Client: The target is a nucleotidyltransferase family protein from an unclassified Demequina.

Target sequence: MLDWDEVRARIVALGMGLDDVILMGSGPMLAHGLVDRIGDVDLVARGAAWRHAALCGSSEAGARGDQVVRLHGSVEVFSGWFGRPADEVFATASRVDGILVGSLEEVLAFKLVLGRPKDLPHIAILREAIRRSGTSFS

Starting binder: MTLSERIRAENRRAVEEVAAEDGGHLSSEAFVRLFREGLEEHPELTVDDLIDLARLLFRYSARPR

Modelled complex:
Amino acid sequence: MLDWDEVRARIVALGMGLDDVILMGSGPMLAHGLVDRIGDVDLVARGAAWRHAALCGSSEAGARGDQVVRLHGSVEVFSGWFGRPADEVFATASRVDGILVGSLEEVLAFKLVLGRPKDLPHIAILREAIRRSGTSFS
Amino acid sequence: MTLSERIRAENRRAVEEVAAEDGGHLSSEAFVRLFREGLEEHPELTVDDLIDLARLLFRYSARPR
Repeated sequence: MLDWDEVRARIVALGMGLDDVILMGSGPMLAHGLVDRIGDVDLVARGAAWRHAALCGSSEAGARGDQVVRLHGSVEVFSGWFGRPADEVFATASRVDGILVGSLEEVLAFKLVLGRPKDLPHIAILREAIRRSGTSFS
Repeated sequence: MTLSERIRAENRRAVEEVAAEDGGHLSSEAFVRLFREGLEEHPELTVDDLIDLARLLFRYSARPR
């Protein structure tokens, strides 16, 4: 299990342009402090960053049709996300400590579609976090 | 019709209307907006209702051939 500093370090160490890689999976929850640790580093990469990842390992078709490269250190790099091209995923990204991260809405949505029992605690956390972010202070 | 069935029908209509405006495809901005609006408008949604909404959003966000 990895904390935020360890995840950031692994992403930076890949040597990919940080504007062309985005942290998905449970990573945005970690980046926003909703969880303390995650098990895997799931990245979506575009353009030269994707080509770089594909040179570092063998790409294969993932369960959702996107290409995936498994790298050491629990890092997985995807060419897209749940059938969406990589470039579209970047459109709603935010930057946290120099790392692009996916929106919490997208994290909640794909966890709902995956339907895994281990994601149930995350689903509850995400619903509350999104609800709070929509609350006006005025 | 139950409250859940009515909410699902409203969500389907809203998603389909936005997708139709964009040629059958949702941008990521539309995806995020529609999902957030669904969550905010209906805090009583069950997990099953949310799964239905998420599946709709991904259905219309898939890559063109």

Consultant: Every structure and binding outcome here is predicted, not measured.

Client: Binder Leu26, in a loop, has no steady contact. On helix 2, Ser28 hydrogen-bonds to target Arg84 and Glu88, and Phe35 rests on target Glu105, Leu108, Ala109 and Leu112. True or false: L26R, S28R and F35G together would boost affinity.

Consultant: False; predicted affinity falls sharply, so the start remains the baseline. No reliable binding pose emerges. Losing the ring plausibly costs hydrophobic packing, but any of these substitutions could contribute.

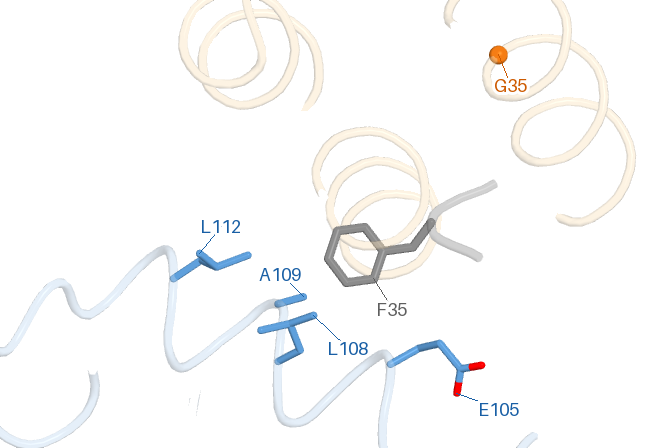
F35G overlaid on the earlier pose, with the old side chain gray, the new residue orange, and target Glu105, Leu108, Ala109 and Leu112 blue. Each close-up shows one of several predicted models, with close polar atoms joined by dashes; some don't hold up in repeat predictions, and the text doesn't count them.

Client: What does S28G alone, removing that hydrogen-bonding hydroxyl, do to binding?

Consultant: It strengthens predicted binding and becomes the baseline. Glycine only grazes the target, while binder His25 now packs against target Glu88, and binder Phe31 against target Arg84. Less bulk may let these neighbours settle closer.

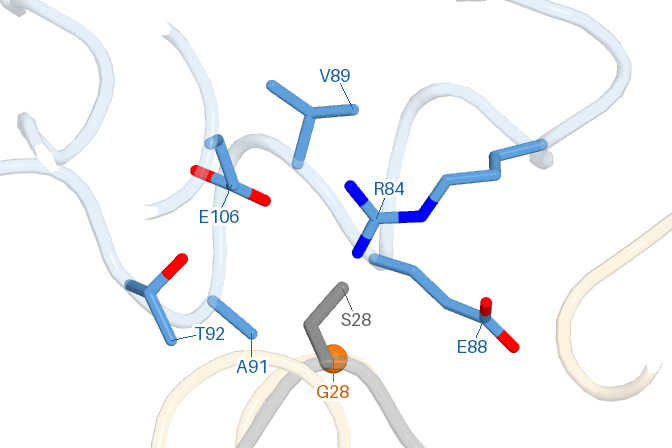
S28G beside target Arg84, Glu88 and Thr92.

Client: Binder Ile51, on helix 3, touches target Leu112. Is the I51W variant likely to gain or lose affinity?

Consultant: Likely neither; predicted affinity holds, and the baseline stays. Tryptophan merely brushes target Leu112 and Val113, apparently adding little useful packing.

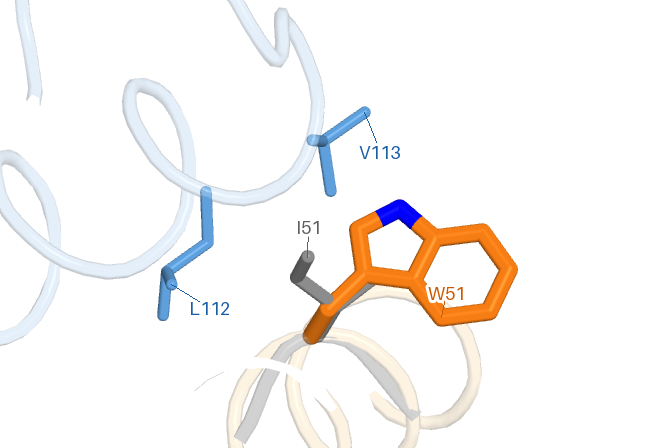
I51W near target Leu112 and Val113.

Client: Binder loop residue Ser27 grazes target Glu88, and Leu39 on helix 2 meets target Ile130. True or false: S27F with L39V would boost affinity.

Consultant: False; computed affinity drops steeply, with no convincing pose. Valine may reach too little, or phenylalanine may crowd the loop; their effects cannot be separated.

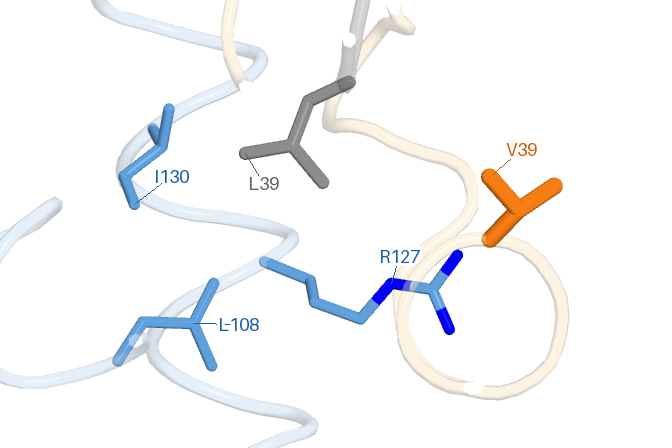
L39V overlaid on the earlier pose, near target Leu108, Arg127 and Ile130.

Client: Next to that leucine, binder Glu40 skims target Gly134. What do L39Y and E40H do to binding?

Consultant: They weaken predicted binding. Tyrosine hydrogen-bonds to the target backbone at Arg127 and histidine at Ile130, but binder Arg36 loses its packing against target Glu105. The new bonds may not repay that disturbance.

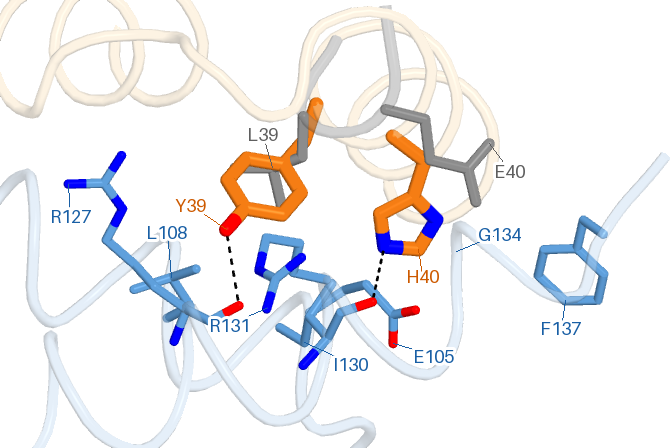
L39Y and E40H near target Arg127, Ile130, Arg131 and Gly134.

Client: Binder loop residue His25 hydrogen-bonds to target Glu88, and Ala54 on helix 3 sits against target Ala109 and Leu112. Assess whether H25K with A54E gains or loses affinity.

Consultant: It is predicted to lose a great deal. Lysine finds no steady partner, glutamate lies against target Ala109, Leu112 and Val113, and binder Phe58 loses target Phe110. Burying charge on that nonpolar patch is probably part of the cost.

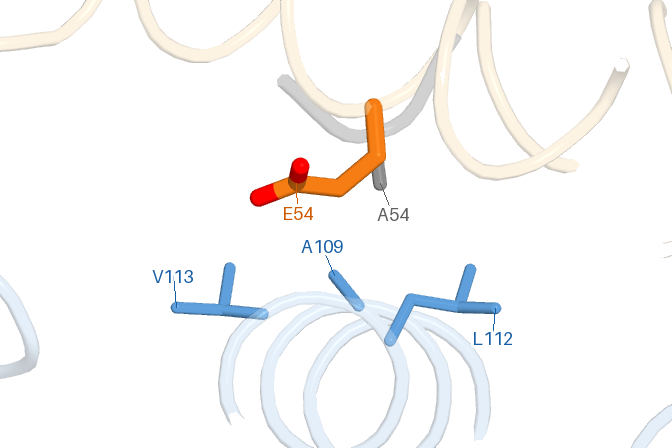
A54E against target Ala109, Leu112 and Val113.

Client: Binder Gly28 lightly touches target Arg84, Glu88 and Thr92. True or false: G28E, with A54L at that same alanine, would boost affinity.

Consultant: False; expected affinity plunges, and no dependable pose remains. Both substitutions enlarge small residues, so crowding at either site is plausible.

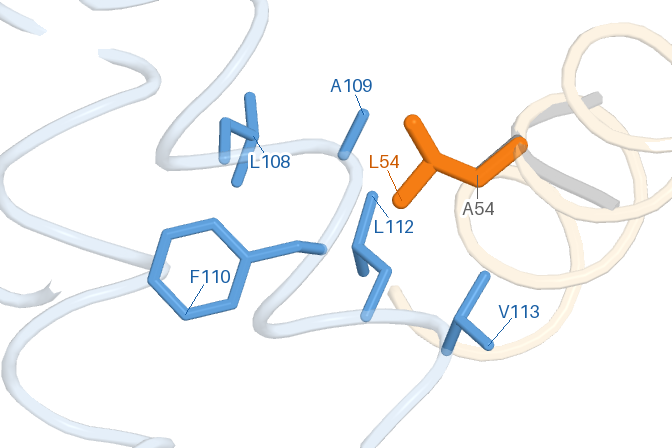
A54L overlaid on the earlier pose, near target Ala109, Leu112 and Val113.

Client: Binder loop residue Pro43 just reaches target Arg127. What does P43W do to binding?

Consultant: It weakens modelled binding. Tryptophan makes the same marginal contact, so contacts don't explain it; proline may help shape the loop.

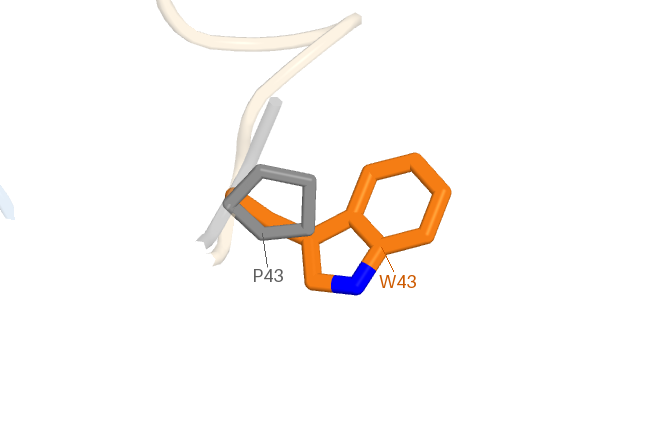
P43W, with no target residue close enough to draw.

Client: Back at binder Ile51, against target Leu112, is I51A likely to gain or lose affinity?

Consultant: It is predicted to gain, and joins S28G in the baseline. Alanine still touches that leucine. A large side chain seems unnecessary, though the contacts leave the gain unexplained.

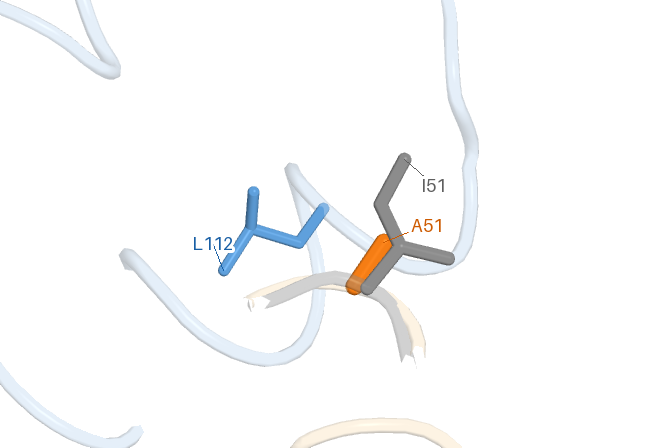
I51A beside target Leu112.

Client: True or false: G28H, where the binder's glycine skims target Arg84, Glu88 and Thr92, would boost affinity.

Consultant: False; predicted affinity falls greatly. Histidine hydrogen-bonds to target Arg84, Thr92 and Glu106, yet binder His25 loses target Glu88 and binder Phe31 loses target Glu106. Its bulk probably displaces these neighbours.

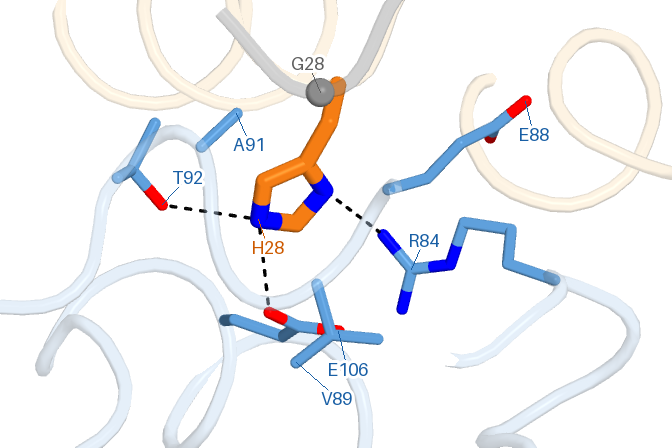
G28H among target Arg84, Glu88, Thr92 and Glu106.

Client: Binder loop residue Ala62 grazes target Gly83. What does A62L do to binding?

Consultant: Nothing notable; predicted binding holds steady, and alanine stays. Leucine rests against target Arg64 and Gly83, perhaps too peripherally to matter.

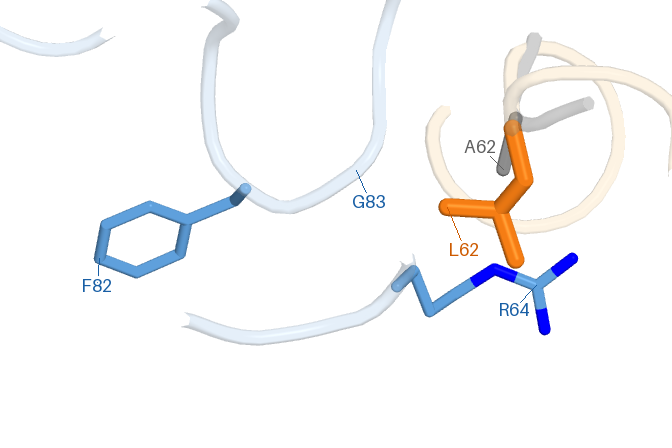
A62L near target Arg64 and Gly83.

Client: Binder Arg36, on helix 2, forms a salt bridge with target Glu105 and a hydrogen bond with target Ser133. On helix 3, Val47 brushes target Leu112, Leu120, Ile123 and Arg127, and Ser61 meets target Arg84. Assess R36Q, V47I and S61Y together.

Consultant: A large affinity loss is predicted, with no trustworthy pose. The missing charge or tyrosine's bulk could be responsible, but neither is isolated.

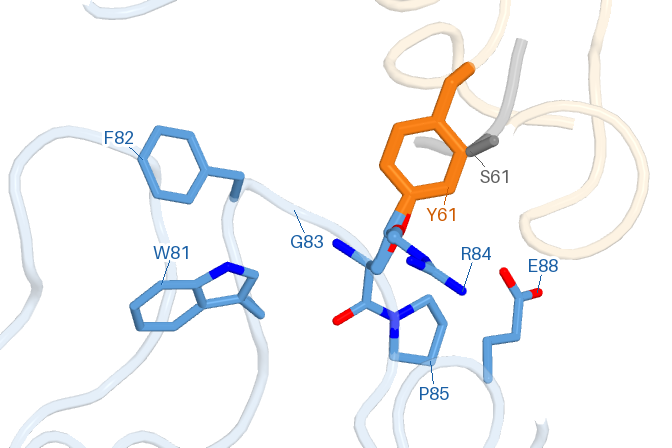
S61Y near target Trp81, Phe82 and Arg84.

Client: True or false: R36M alone, replacing that salt-bridging arginine, would boost affinity.

Consultant: False; computed affinity drops sharply. Methionine touches target Glu105 and Ile130 but offers neither the salt bridge nor the hydrogen bond, and binder His25 and Val32 also lose contacts. Packing alone seems insufficient here.

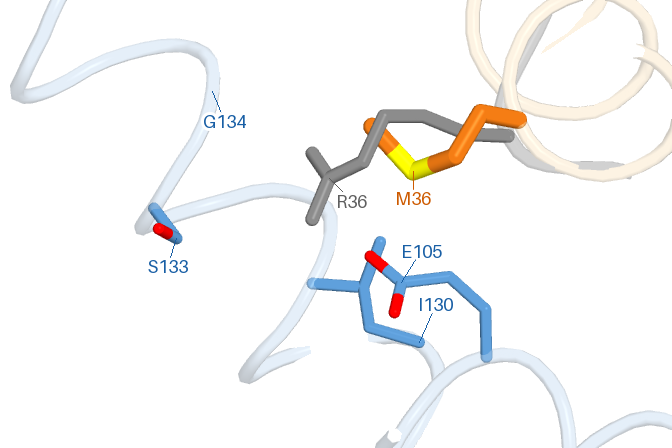
R36M near target Glu105, Ile130 and Ser133.

Client: With binder Val47 making only light contacts and Ser61 against target Arg84, what do V47F and S61W do to binding?

Consultant: They greatly weaken predicted binding. Phenylalanine reaches target Leu112, Leu120 and Ile123, and tryptophan spreads across target Trp81, Phe82, Arg84, Glu88 and Val89. However, binder His25 loses target Glu88 and binder Phe31 loses target Arg84, suggesting the added bulk disrupts the fit.

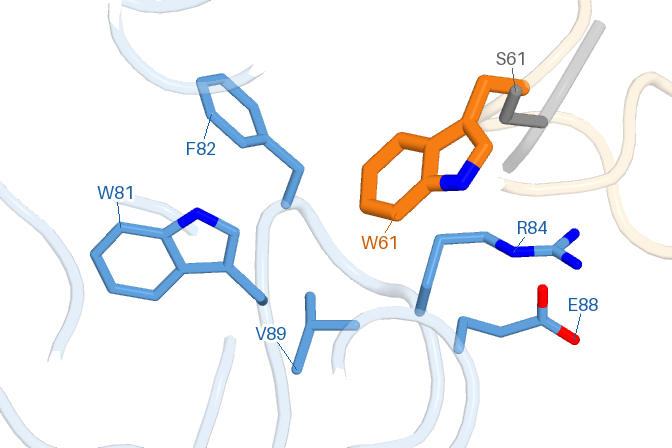
S61W among target Trp81, Phe82, Arg84, Glu88 and Val89.

Client: Binder Phe35 covers target Glu105, Leu108, Ala109 and Leu112, while Arg59 on helix 3 has no steady partner. Is F35M with R59V likely to gain or lose affinity?

Consultant: A gain is predicted, and both enter the baseline. Methionine keeps those contacts except Leu112, valine stays unengaged, and binder Gly28 gains a backbone hydrogen bond to target Glu88. Flexible methionine may seat the helix better, though either substitution could be responsible.

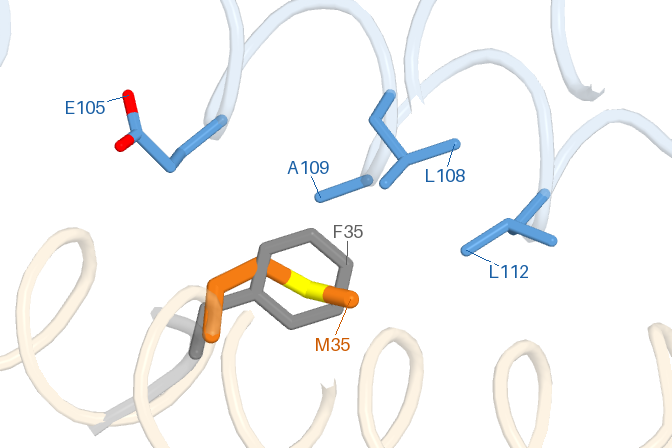
F35M beside target Glu105, Leu108, Ala109 and Leu112.

Client: Binder Phe31, on helix 2, lies against target Arg84, Glu106 and Ala109, and binder Ala62 against target Gly83. True or false: F31E with A62T would boost affinity.

Consultant: False; modelled affinity falls steeply. Threonine keeps alanine's contact. Glutamate forms a salt bridge with target Arg84 but sits near target Glu106, so repulsion and lost aromatic packing probably outweigh it.

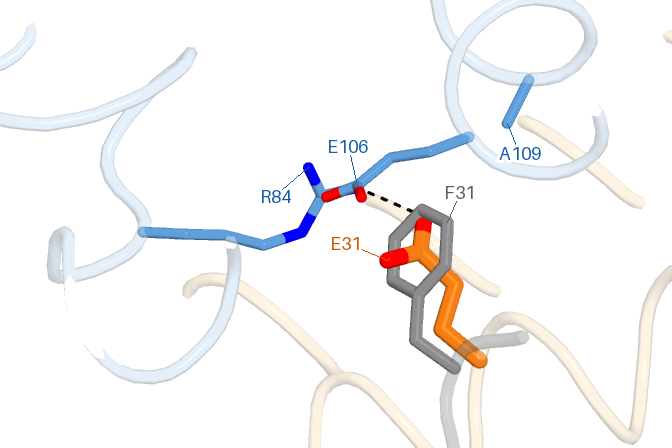
F31E near target Arg84, Glu106 and Ala109.

Client: Binder Gly28 now bonds through its backbone to target Glu88. What does G28E alone do to binding?

Consultant: It severely weakens predicted binding. Glutamate pairs with target Arg84 and hydrogen-bonds to target Thr92, but approaches the like-charged target Glu106, while binder Phe31 and Val32 lose contacts. As with histidine, crowding seems likely.

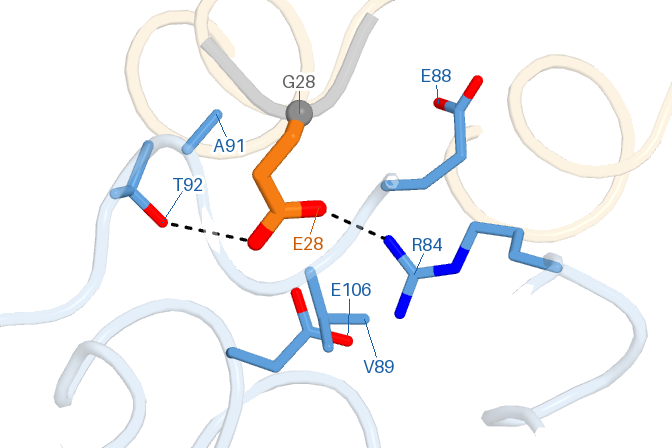
G28E among target Arg84, Thr92 and Glu106.

Client: In the binder's loops, Asp22 has no steady contact and Leu45 bonds through its backbone to target Arg127. Glu29, on helix 2, sits near target Glu88. Assess D22N, E29R and L45A together.

Consultant: They are predicted to gain affinity, and all are kept. Arginine rests on target Thr92, alanine retains the backbone bond, and asparagine stays unengaged. Binder Arg63 gains a salt bridge to target Asp66, while binder His25 loses its hydrogen bond. Relieving repulsion with target Glu88 may help, but no substitution is isolated.

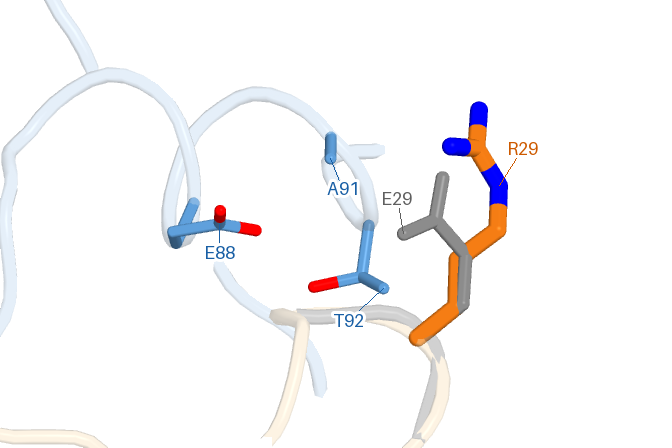
E29R near target Glu88, Ala91 and Thr92.

Client: Which design is best overall?

Consultant: The variant carrying D22N, S28G, E29R, F35M, L45A, I51A and R59V. It is predicted to bind far better than the start, with a confidently modelled interface.

Its sequence: MTLSERIRAENRRAVEEVAAENGGHLSGRAFVRLMREGLEEHPEATVDDLADLARLLFVYSARPR

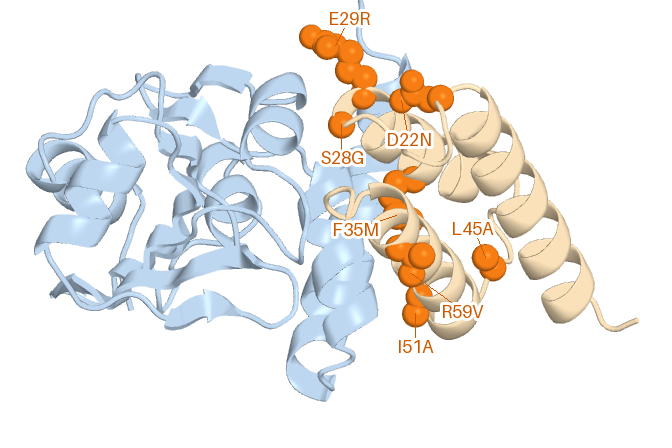
The final complex, with the target pale blue, the binder pale orange, and side chains that differ from the start as orange spheres.

Client: What does this target want from a binder?

Consultant: The predictions favor a close-fitting, largely nonpolar face on binder helices 2 and 3. Binder Phe31, Met35, Ala54 and Phe58 surround target Ala109, binder Leu50 and Ala51 meet target Leu112, and binder Val32 and Leu39 reach target Thr92 and Ile130, respectively. Around that face, they favor binder Arg36 pairing with target Glu105, and backbone hydrogen bonds from binder Gly28, Ala45 and Arg63.

Single substitutions support glycine at binder position 28, arginine at 36, proline at 43 and alanine at 51. Combined ones suggest, less certainly, keeping a substantial hydrophobic residue at 35, keeping 54 and 61 small, and avoiding acidic residues near target Glu88 and Glu106. Above all, the predictions disfavor bulk that adds contacts of its own while displacing those of its neighbours.